# Fitting an antibody to a helical patch on L-rhamnose mutarotase

How does an antibody grip a surface where small greasy side chains sit among acids, histidines and exposed backbone? Covering the greasy parts releases water, but burying a polar group without a partner is costly. That is the problem on this largely helical face of L-rhamnose mutarotase from Georgenia faecalis.

The target sequence: MAGELTAFMYVLEDGAGEEYDARHAQVWPEIVELMRGAGVEWYRLWRRDALVVGLMSSREPFRTTHDFLATHPVQVAWSGTMAHLFRETTDADGAPLVLREVFDLAHP

The starting antibody Fv: VH: QVQLVQSGAEVKKPGSSVKVSCKAFGGTFNNRLISWVRQAPGQGLEWMGRIKPGRGITNYAQKFQGRVTLIADKSTNTAYMELSSLRSEDTAVYYCAGWGVTKDGEVVEIWGQGTMVTVSS VL: DIQMTQSPSSLSASVGDRVTITCRASQGVSSFVAWYQQKPEKAPKSLIYAASNLFSGVPSRFSGSGSGTDFTLTISSLQPEDFATYYCQQYNVVPDTFGGGTKVEIK

Residues are numbered sequentially along each chain. Nothing here is measured: the structures are models, and every effect on binding is a computed judgement of the modelled interface. Each mutant is compared with its parent, the best design so far.

## What do heavy-chain Lys52 to Asn and Gly105 to Leu do?

Lys52, in CDR-H2, rests on target Val76, while Gly105, in CDR-H3, grazes target Thr81. The mutant comes out ahead in the prediction and becomes the parent. Asn52 hydrogen-bonds to the target's Ala70 backbone and Leu105 packs against Thr81. Either could help, even though heavy-chain Arg55 loses its salt bridge to target Asp67.

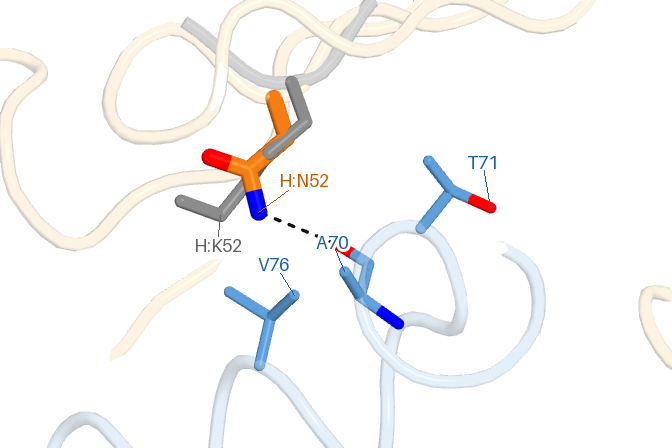
Heavy-chain Lys52 to Asn beside target Ala70, Thr71 and Val76, with the old side chain gray, the new one orange and the target blue. Dashes in these pictures mark polar contacts in a single prediction; some don't hold up in repeat predictions, and the text doesn't count them.

## How do heavy-chain Trp99 to Leu and light-chain Tyr91 to Phe fare?

Trp99 touches target Pro73 and Ala77 and hydrogen-bonds to Pro73's backbone. Tyr91 lies against target His72, Pro73 and Val74. The modelled interaction gets stronger, and both substitutions are kept. Leu99 gives up the bond and contacts Pro73 and Val76, while Phe91 retains its neighbours. Nonpolar side chains may suit this ridge, though neither substitution is isolated.

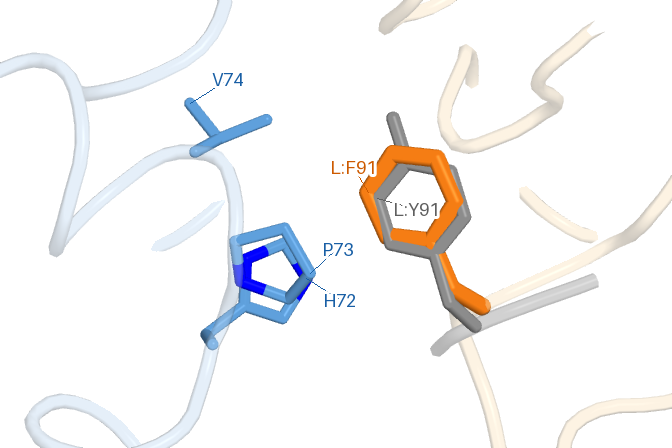
Light-chain Tyr91 to Phe with target His72, Pro73 and Val74.

## What about heavy-chain Arg55 to Tyr and Leu105 to Gly?

Arg55 hydrogen-bonds to target His66 and touches Asp93 and Ala95; Leu105 covers target Thr81 and His84. The prediction hardly moves, so the parent stays. Tyr55 settles against target His66, Ala70 and Thr90, perhaps offsetting the packing that Gly105 surrenders.

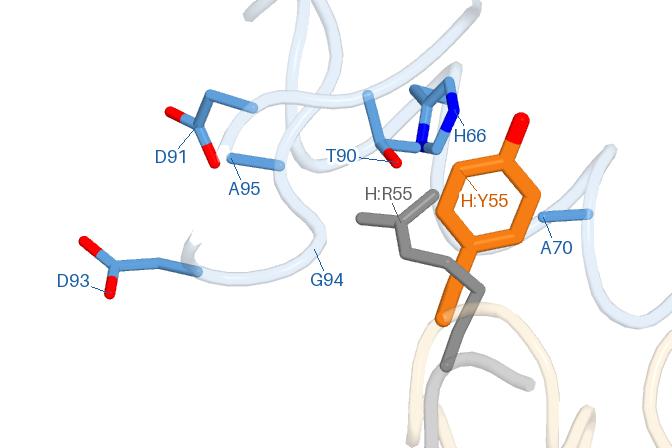
Heavy-chain Arg55 to Tyr near target His66, Ala70, Thr90 and Asp93.

## What follows from light-chain Ser30 to His and Phe32 to Arg?

In CDR-L1, Ser30 touches target Glu33, and Phe32 nestles among Glu33, Leu34, His72 and Val74. This mutant falls far behind in the prediction. His30 hydrogen-bonds to Glu33, but Arg32 keeps only Leu34 and His72, and light-chain Ser31 loses its bonds to Glu33. A charge probably fits this partly greasy pocket poorly.

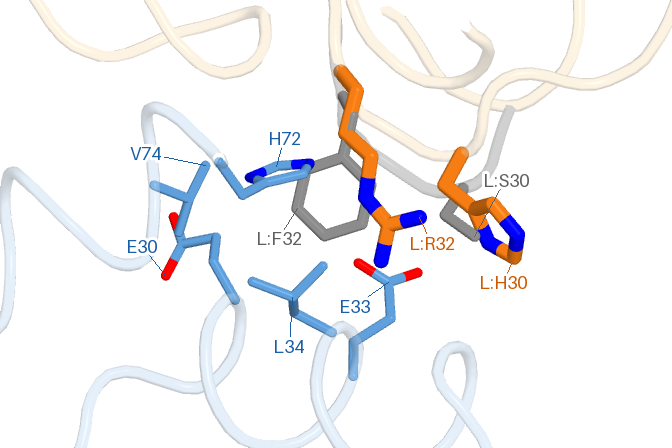
Light-chain Phe32 to Arg and Ser30 to His with target Glu33, Leu34, His72 and Val74.

## Do heavy-chain Arg50 to Phe and Asn59 to Val change the picture?

Arg50 hydrogen-bonds to the target's Thr71 backbone and leans on Pro73, while Asn59 hydrogen-bonds to Thr71. The modelled interaction gets weaker. Both replacements merely pack against Thr71, which may leave its polar groups covered but unpartnered.

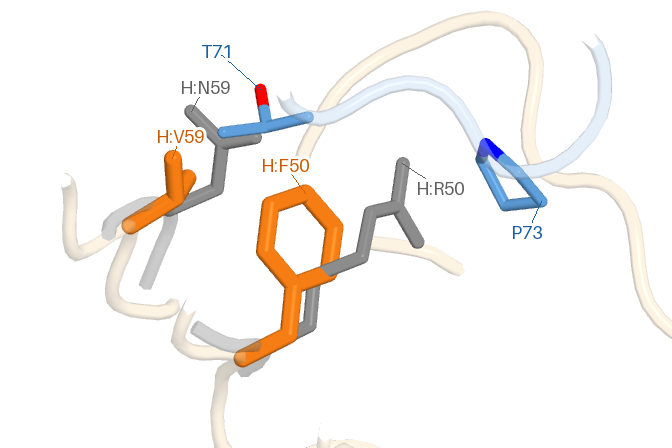
Heavy-chain Arg50 to Phe and Asn59 to Val with target Thr71 and Pro73.

## Where do heavy-chain Pro53 to Asn and Arg55 to Asn lead?

Pro53 has no lasting target contact, whereas Arg55 reaches target His66, Asp93 and Ala95. Mutant and parent are predicted to be about level. Asn53 also stays clear, and Asn55 only skims the surface, suggesting that the arginine's contacts are dispensable.

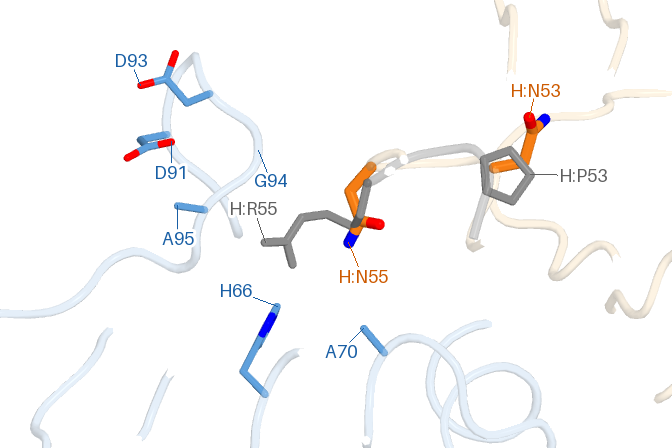
Heavy-chain Arg55 to Asn and Pro53 to Asn near target His66, Ala70 and Gly94.

## What comes of heavy-chain Arg50 to Met with light-chain Tyr49 to Phe and Asn92 to Phe?

Arg50 engages target Thr71 and Pro73. Tyr49, in the framework, brushes target Trp28, and Asn92 brushes target Phe68. The mutant comes out behind in the prediction. Met50 touches Thr71 without the hydrogen bond or the Pro73 contact, and neither phenylalanine finds real purchase. Losing the arginine is the likeliest cause, though it is not isolated.

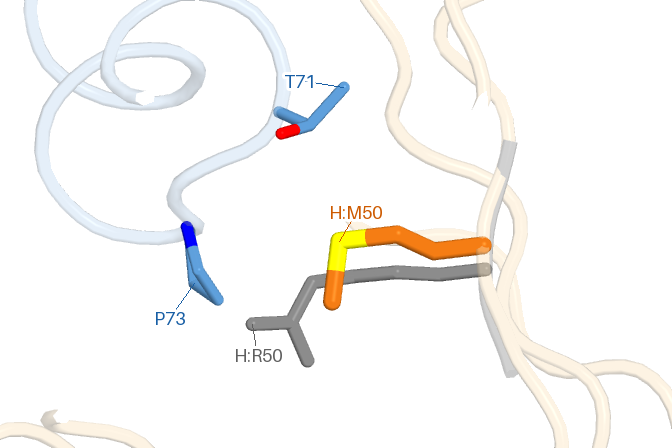
Heavy-chain Arg50 to Met with target Thr71 and Pro73.

## How does heavy-chain Leu105 to Asp do with light-chain Ser30 to Gly and Asn92 to Ser?

Leu105 sits on target Thr81 and His84, Ser30 touches target Glu33, and Asn92 barely reaches target Phe68. The modelled interaction strengthens, making this the new parent. Asp105 keeps Thr81 and forms a salt bridge with target Arg23, while Gly30 and Ser92 make only glancing contact. The charge pair is a plausible explanation, but the smaller light-chain residues could also contribute.

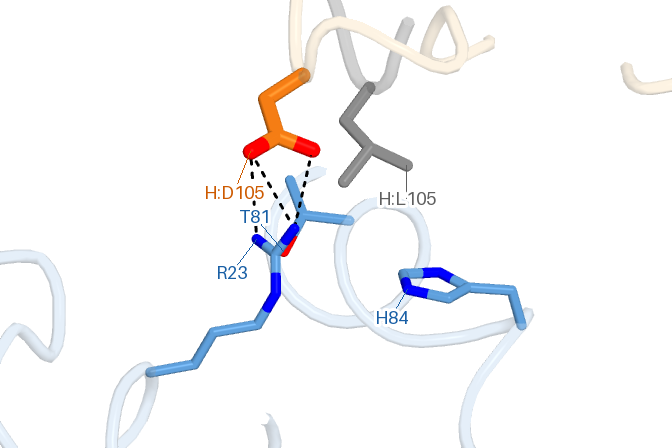
Heavy-chain Leu105 to Asp with target Arg23, Thr81 and His84.

## What happens with heavy-chain Asn30 to Ser and light-chain Asn53 to Lys?

Asn30 makes no steady contact, and Asn53, in CDR-L2, hydrogen-bonds to target Glu30. The prediction is essentially unchanged, and the parent stands. Ser30 remains out of contact, while Lys53 forms a salt bridge with Glu30. Exchanging one polar link for another may gain little where water competes.

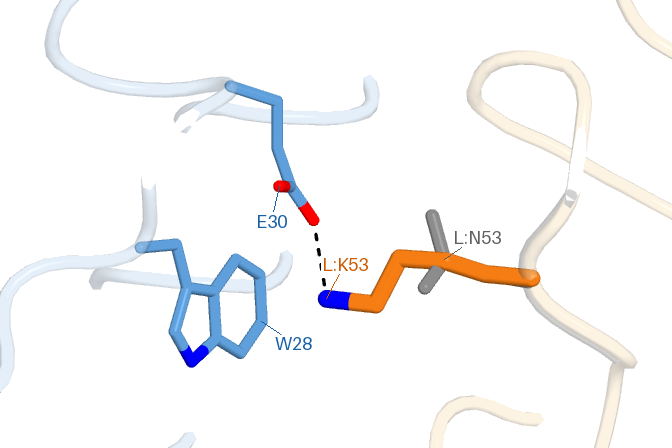
Light-chain Asn53 to Lys with target Trp28 and Glu30.

## What is the effect of heavy-chain Arg50 to Phe and light-chain Phe32 to Tyr?

In this parent, Arg50 packs on target Pro73 without its earlier hydrogen bond, and Phe32 fills the pocket by target Leu34 and Val74. The modelled interaction gets much weaker. Yet Phe50 touches Thr71 and Pro73, and Tyr32 keeps its packing while adding hydrogen bonds to the target's Glu30 and Leu34 backbones. The contacts do not explain the loss.

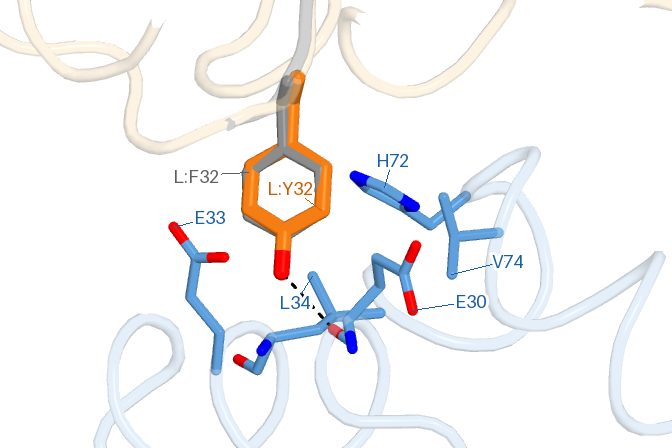
Light-chain Phe32 to Tyr with target Glu30, Glu33, Leu34, His72 and Val74.

## What do heavy-chain Ile57 to Phe and Glu109 to His bring?

Ile57 rests on target Asp67 and Thr71; Glu109 has no steady contact. The mutant trails its parent in the prediction. Phe57 leaves Thr71 and lies against His66, Asp67 and Ala70, perhaps too bulky for the original seat. His109 stays off the target, but could act indirectly.

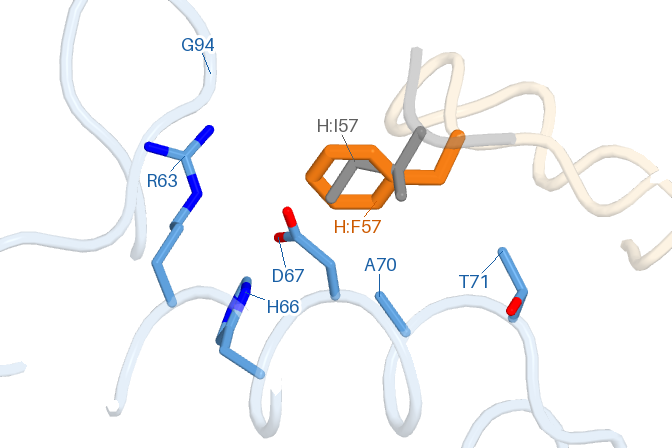
Heavy-chain Ile57 to Phe with target His66, Asp67, Ala70 and Thr71.

## How about heavy-chain Arg32 to Met and Ile57 to Leu with light-chain Phe91 to Tyr?

Arg32 touches target Val76 and Gly80, and Ile57 touches Asp67 and Thr71. Phe91 packs along target His72 to Val74, its backbone bonded to His72. The prediction is a near tie, leaving the parent in place. Met32 and Leu57 shed some packing, while Tyr91 preserves the ring's contacts, so its hydroxyl appears tolerable.

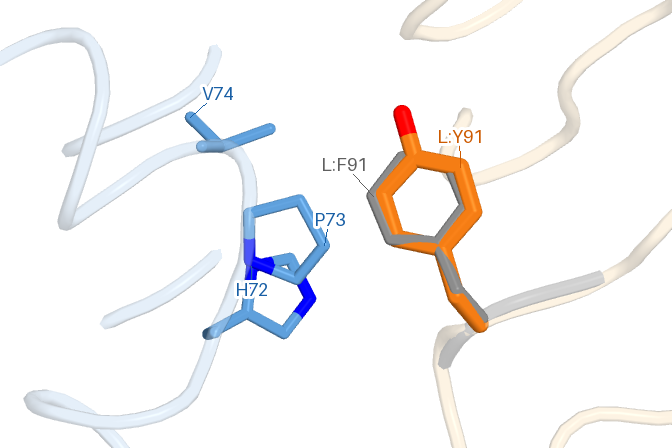
Light-chain Phe91 to Tyr with target His72, Pro73 and Val74.

## What do light-chain Gly30 to His and Phe32 to Lys do?

Gly30 grazes target Glu33, and Phe32 contacts Glu33, Leu34, His72 and Val74. The mutant lands far behind in the prediction. His30 packs on Glu33, and Lys32 gains a salt bridge to it and a bond to the target's Glu30 backbone. Arg, Tyr and Lys all bring polar groups to this pocket, which may be their shared cost, though each arrives with another substitution.

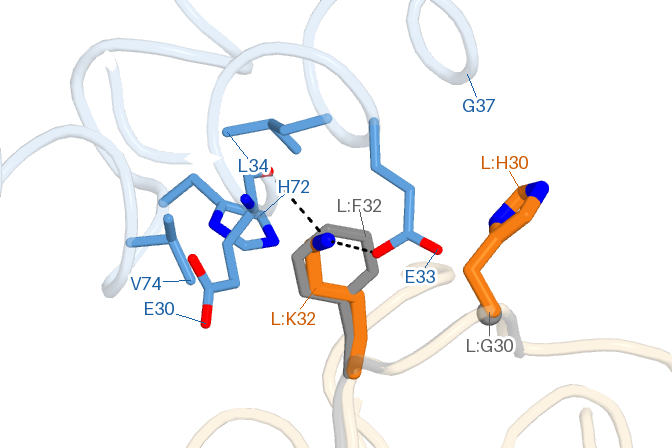
Light-chain Phe32 to Lys and Gly30 to His with target Glu30, Glu33, Leu34 and Val74.

## How do heavy-chain Arg32 to Leu and Ile57 to Leu compare?

Arg32, in CDR-H1, lies on target Val76 and Gly80, and Ile57 on Asp67 and Thr71. The modelled interaction holds about steady, and the parent is retained. Leu57 reproduces the isoleucine's contacts and Leu32 loses touch with the target, implying that Arg32 adds little.

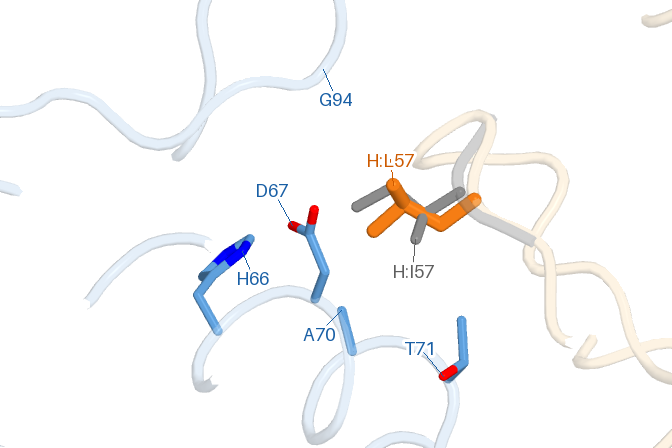
Heavy-chain Ile57 to Leu with target Asp67 and Thr71.

## Where do heavy-chain Ile57 to Leu and Leu99 to Trp land?

Ile57 meets target Asp67 and Thr71, while Leu99 now meets Pro73 and Ala77. Neither design pulls ahead in the prediction, so the parent remains. Both replacements keep those neighbours, and Trp99 regains its bond to the Pro73 backbone. Either large hydrophobic residue seems to serve at 99.

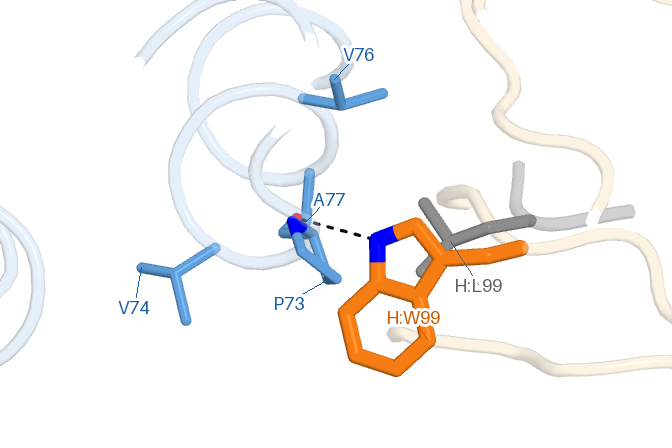
Heavy-chain Leu99 to Trp with target Pro73, Val76 and Ala77.

## What results from heavy-chain Leu99 to Ala and light-chain Phe91 to Tyr?

Leu99 covers target Pro73 and Ala77, and Phe91 covers His72 to Val74. The modelled interaction weakens. Ala99 only brushes target Val76, and Tyr91 slips off Val74. Since Tyr91 was tolerated earlier, the space left by alanine is the likelier cause.

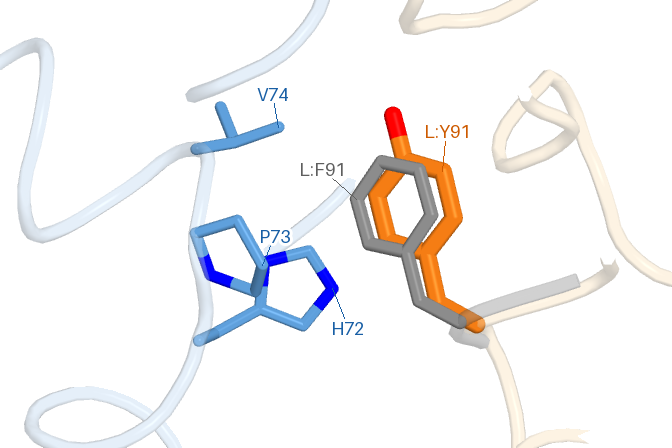
Light-chain Phe91 to Tyr with target His72, Pro73 and Val74.

## What happens with heavy-chain Leu33 to Arg and Thr58 to Ser?

Leu33 packs against target Thr71, Pro73 and Val76, while Thr58 skims Thr71. The mutant comes out far behind in the prediction. Arg33 has the same neighbours, Ser58 loses contact, and heavy-chain Arg50 leaves Pro73 to bond with Thr71. An unpaired charge on this largely nonpolar patch is the probable cost.

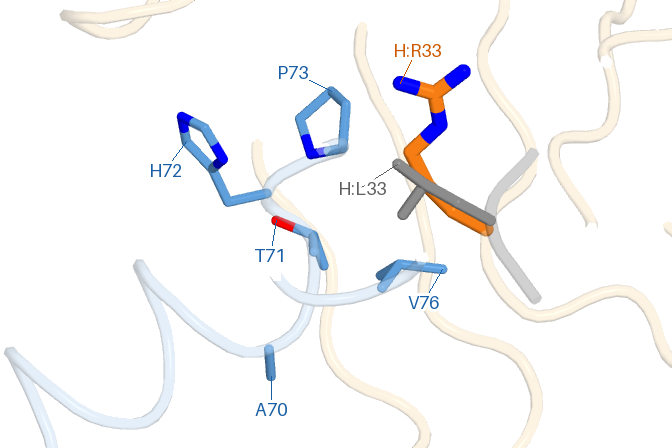
Heavy-chain Leu33 to Arg with target Thr71, Pro73 and Val76.

## What this target wants

The best design carries heavy-chain Asn52, Leu99 and Asp105 with light-chain Gly30, Phe91 and Ser92. It is predicted to bind far better than the start, with a confidently modelled interface.

Its sequence: VH: QVQLVQSGAEVKKPGSSVKVSCKAFGGTFNNRLISWVRQAPGQGLEWMGRINPGRGITNYAQKFQGRVTLIADKSTNTAYMELSSLRSEDTAVYYCAGLGVTKDDEVVEIWGQGTMVTVSS VL: DIQMTQSPSSLSASVGDRVTITCRASQGVGSFVAWYQQKPEKAPKSLIYAASNLFSGVPSRFSGSGSGTDFTLTISSLQPEDFATYYCQQFSVVPDTFGGGTKVEIK

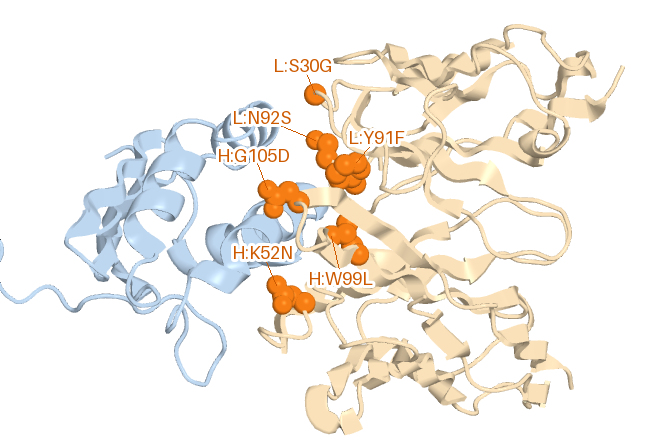
The final complex, with the target pale blue, the binder pale orange and side chains that differ from the start as orange spheres.

The predictions favor a hydrophobic cover over target Pro73, Val74 and Val76. That means leucine at heavy-chain 33, leucine or tryptophan at heavy-chain 99, an aromatic ring at light-chain 91, and phenylalanine at light-chain 32, reaching target Leu34.

Around that core, they favor polar partners: heavy-chain Asn52 for the target's Ala70 backbone, heavy-chain Asp105 for Arg23, and light-chain Ser31 and Asn53 for Glu33 and Glu30. Heavy-chain 50 does best as arginine and 57 as isoleucine or leucine, while heavy-chain 32 and 55 look permissive.

The predictions argue against charge at heavy-chain 33, polar groups at light-chain 32, alanine at heavy-chain 99, a ring at heavy-chain 57 and hydrophobic replacements for heavy-chain Arg50. Because substitutions come in combinations, these preferences are inferences, but they suggest keeping the greasy centre covered and pairing charges at its rim.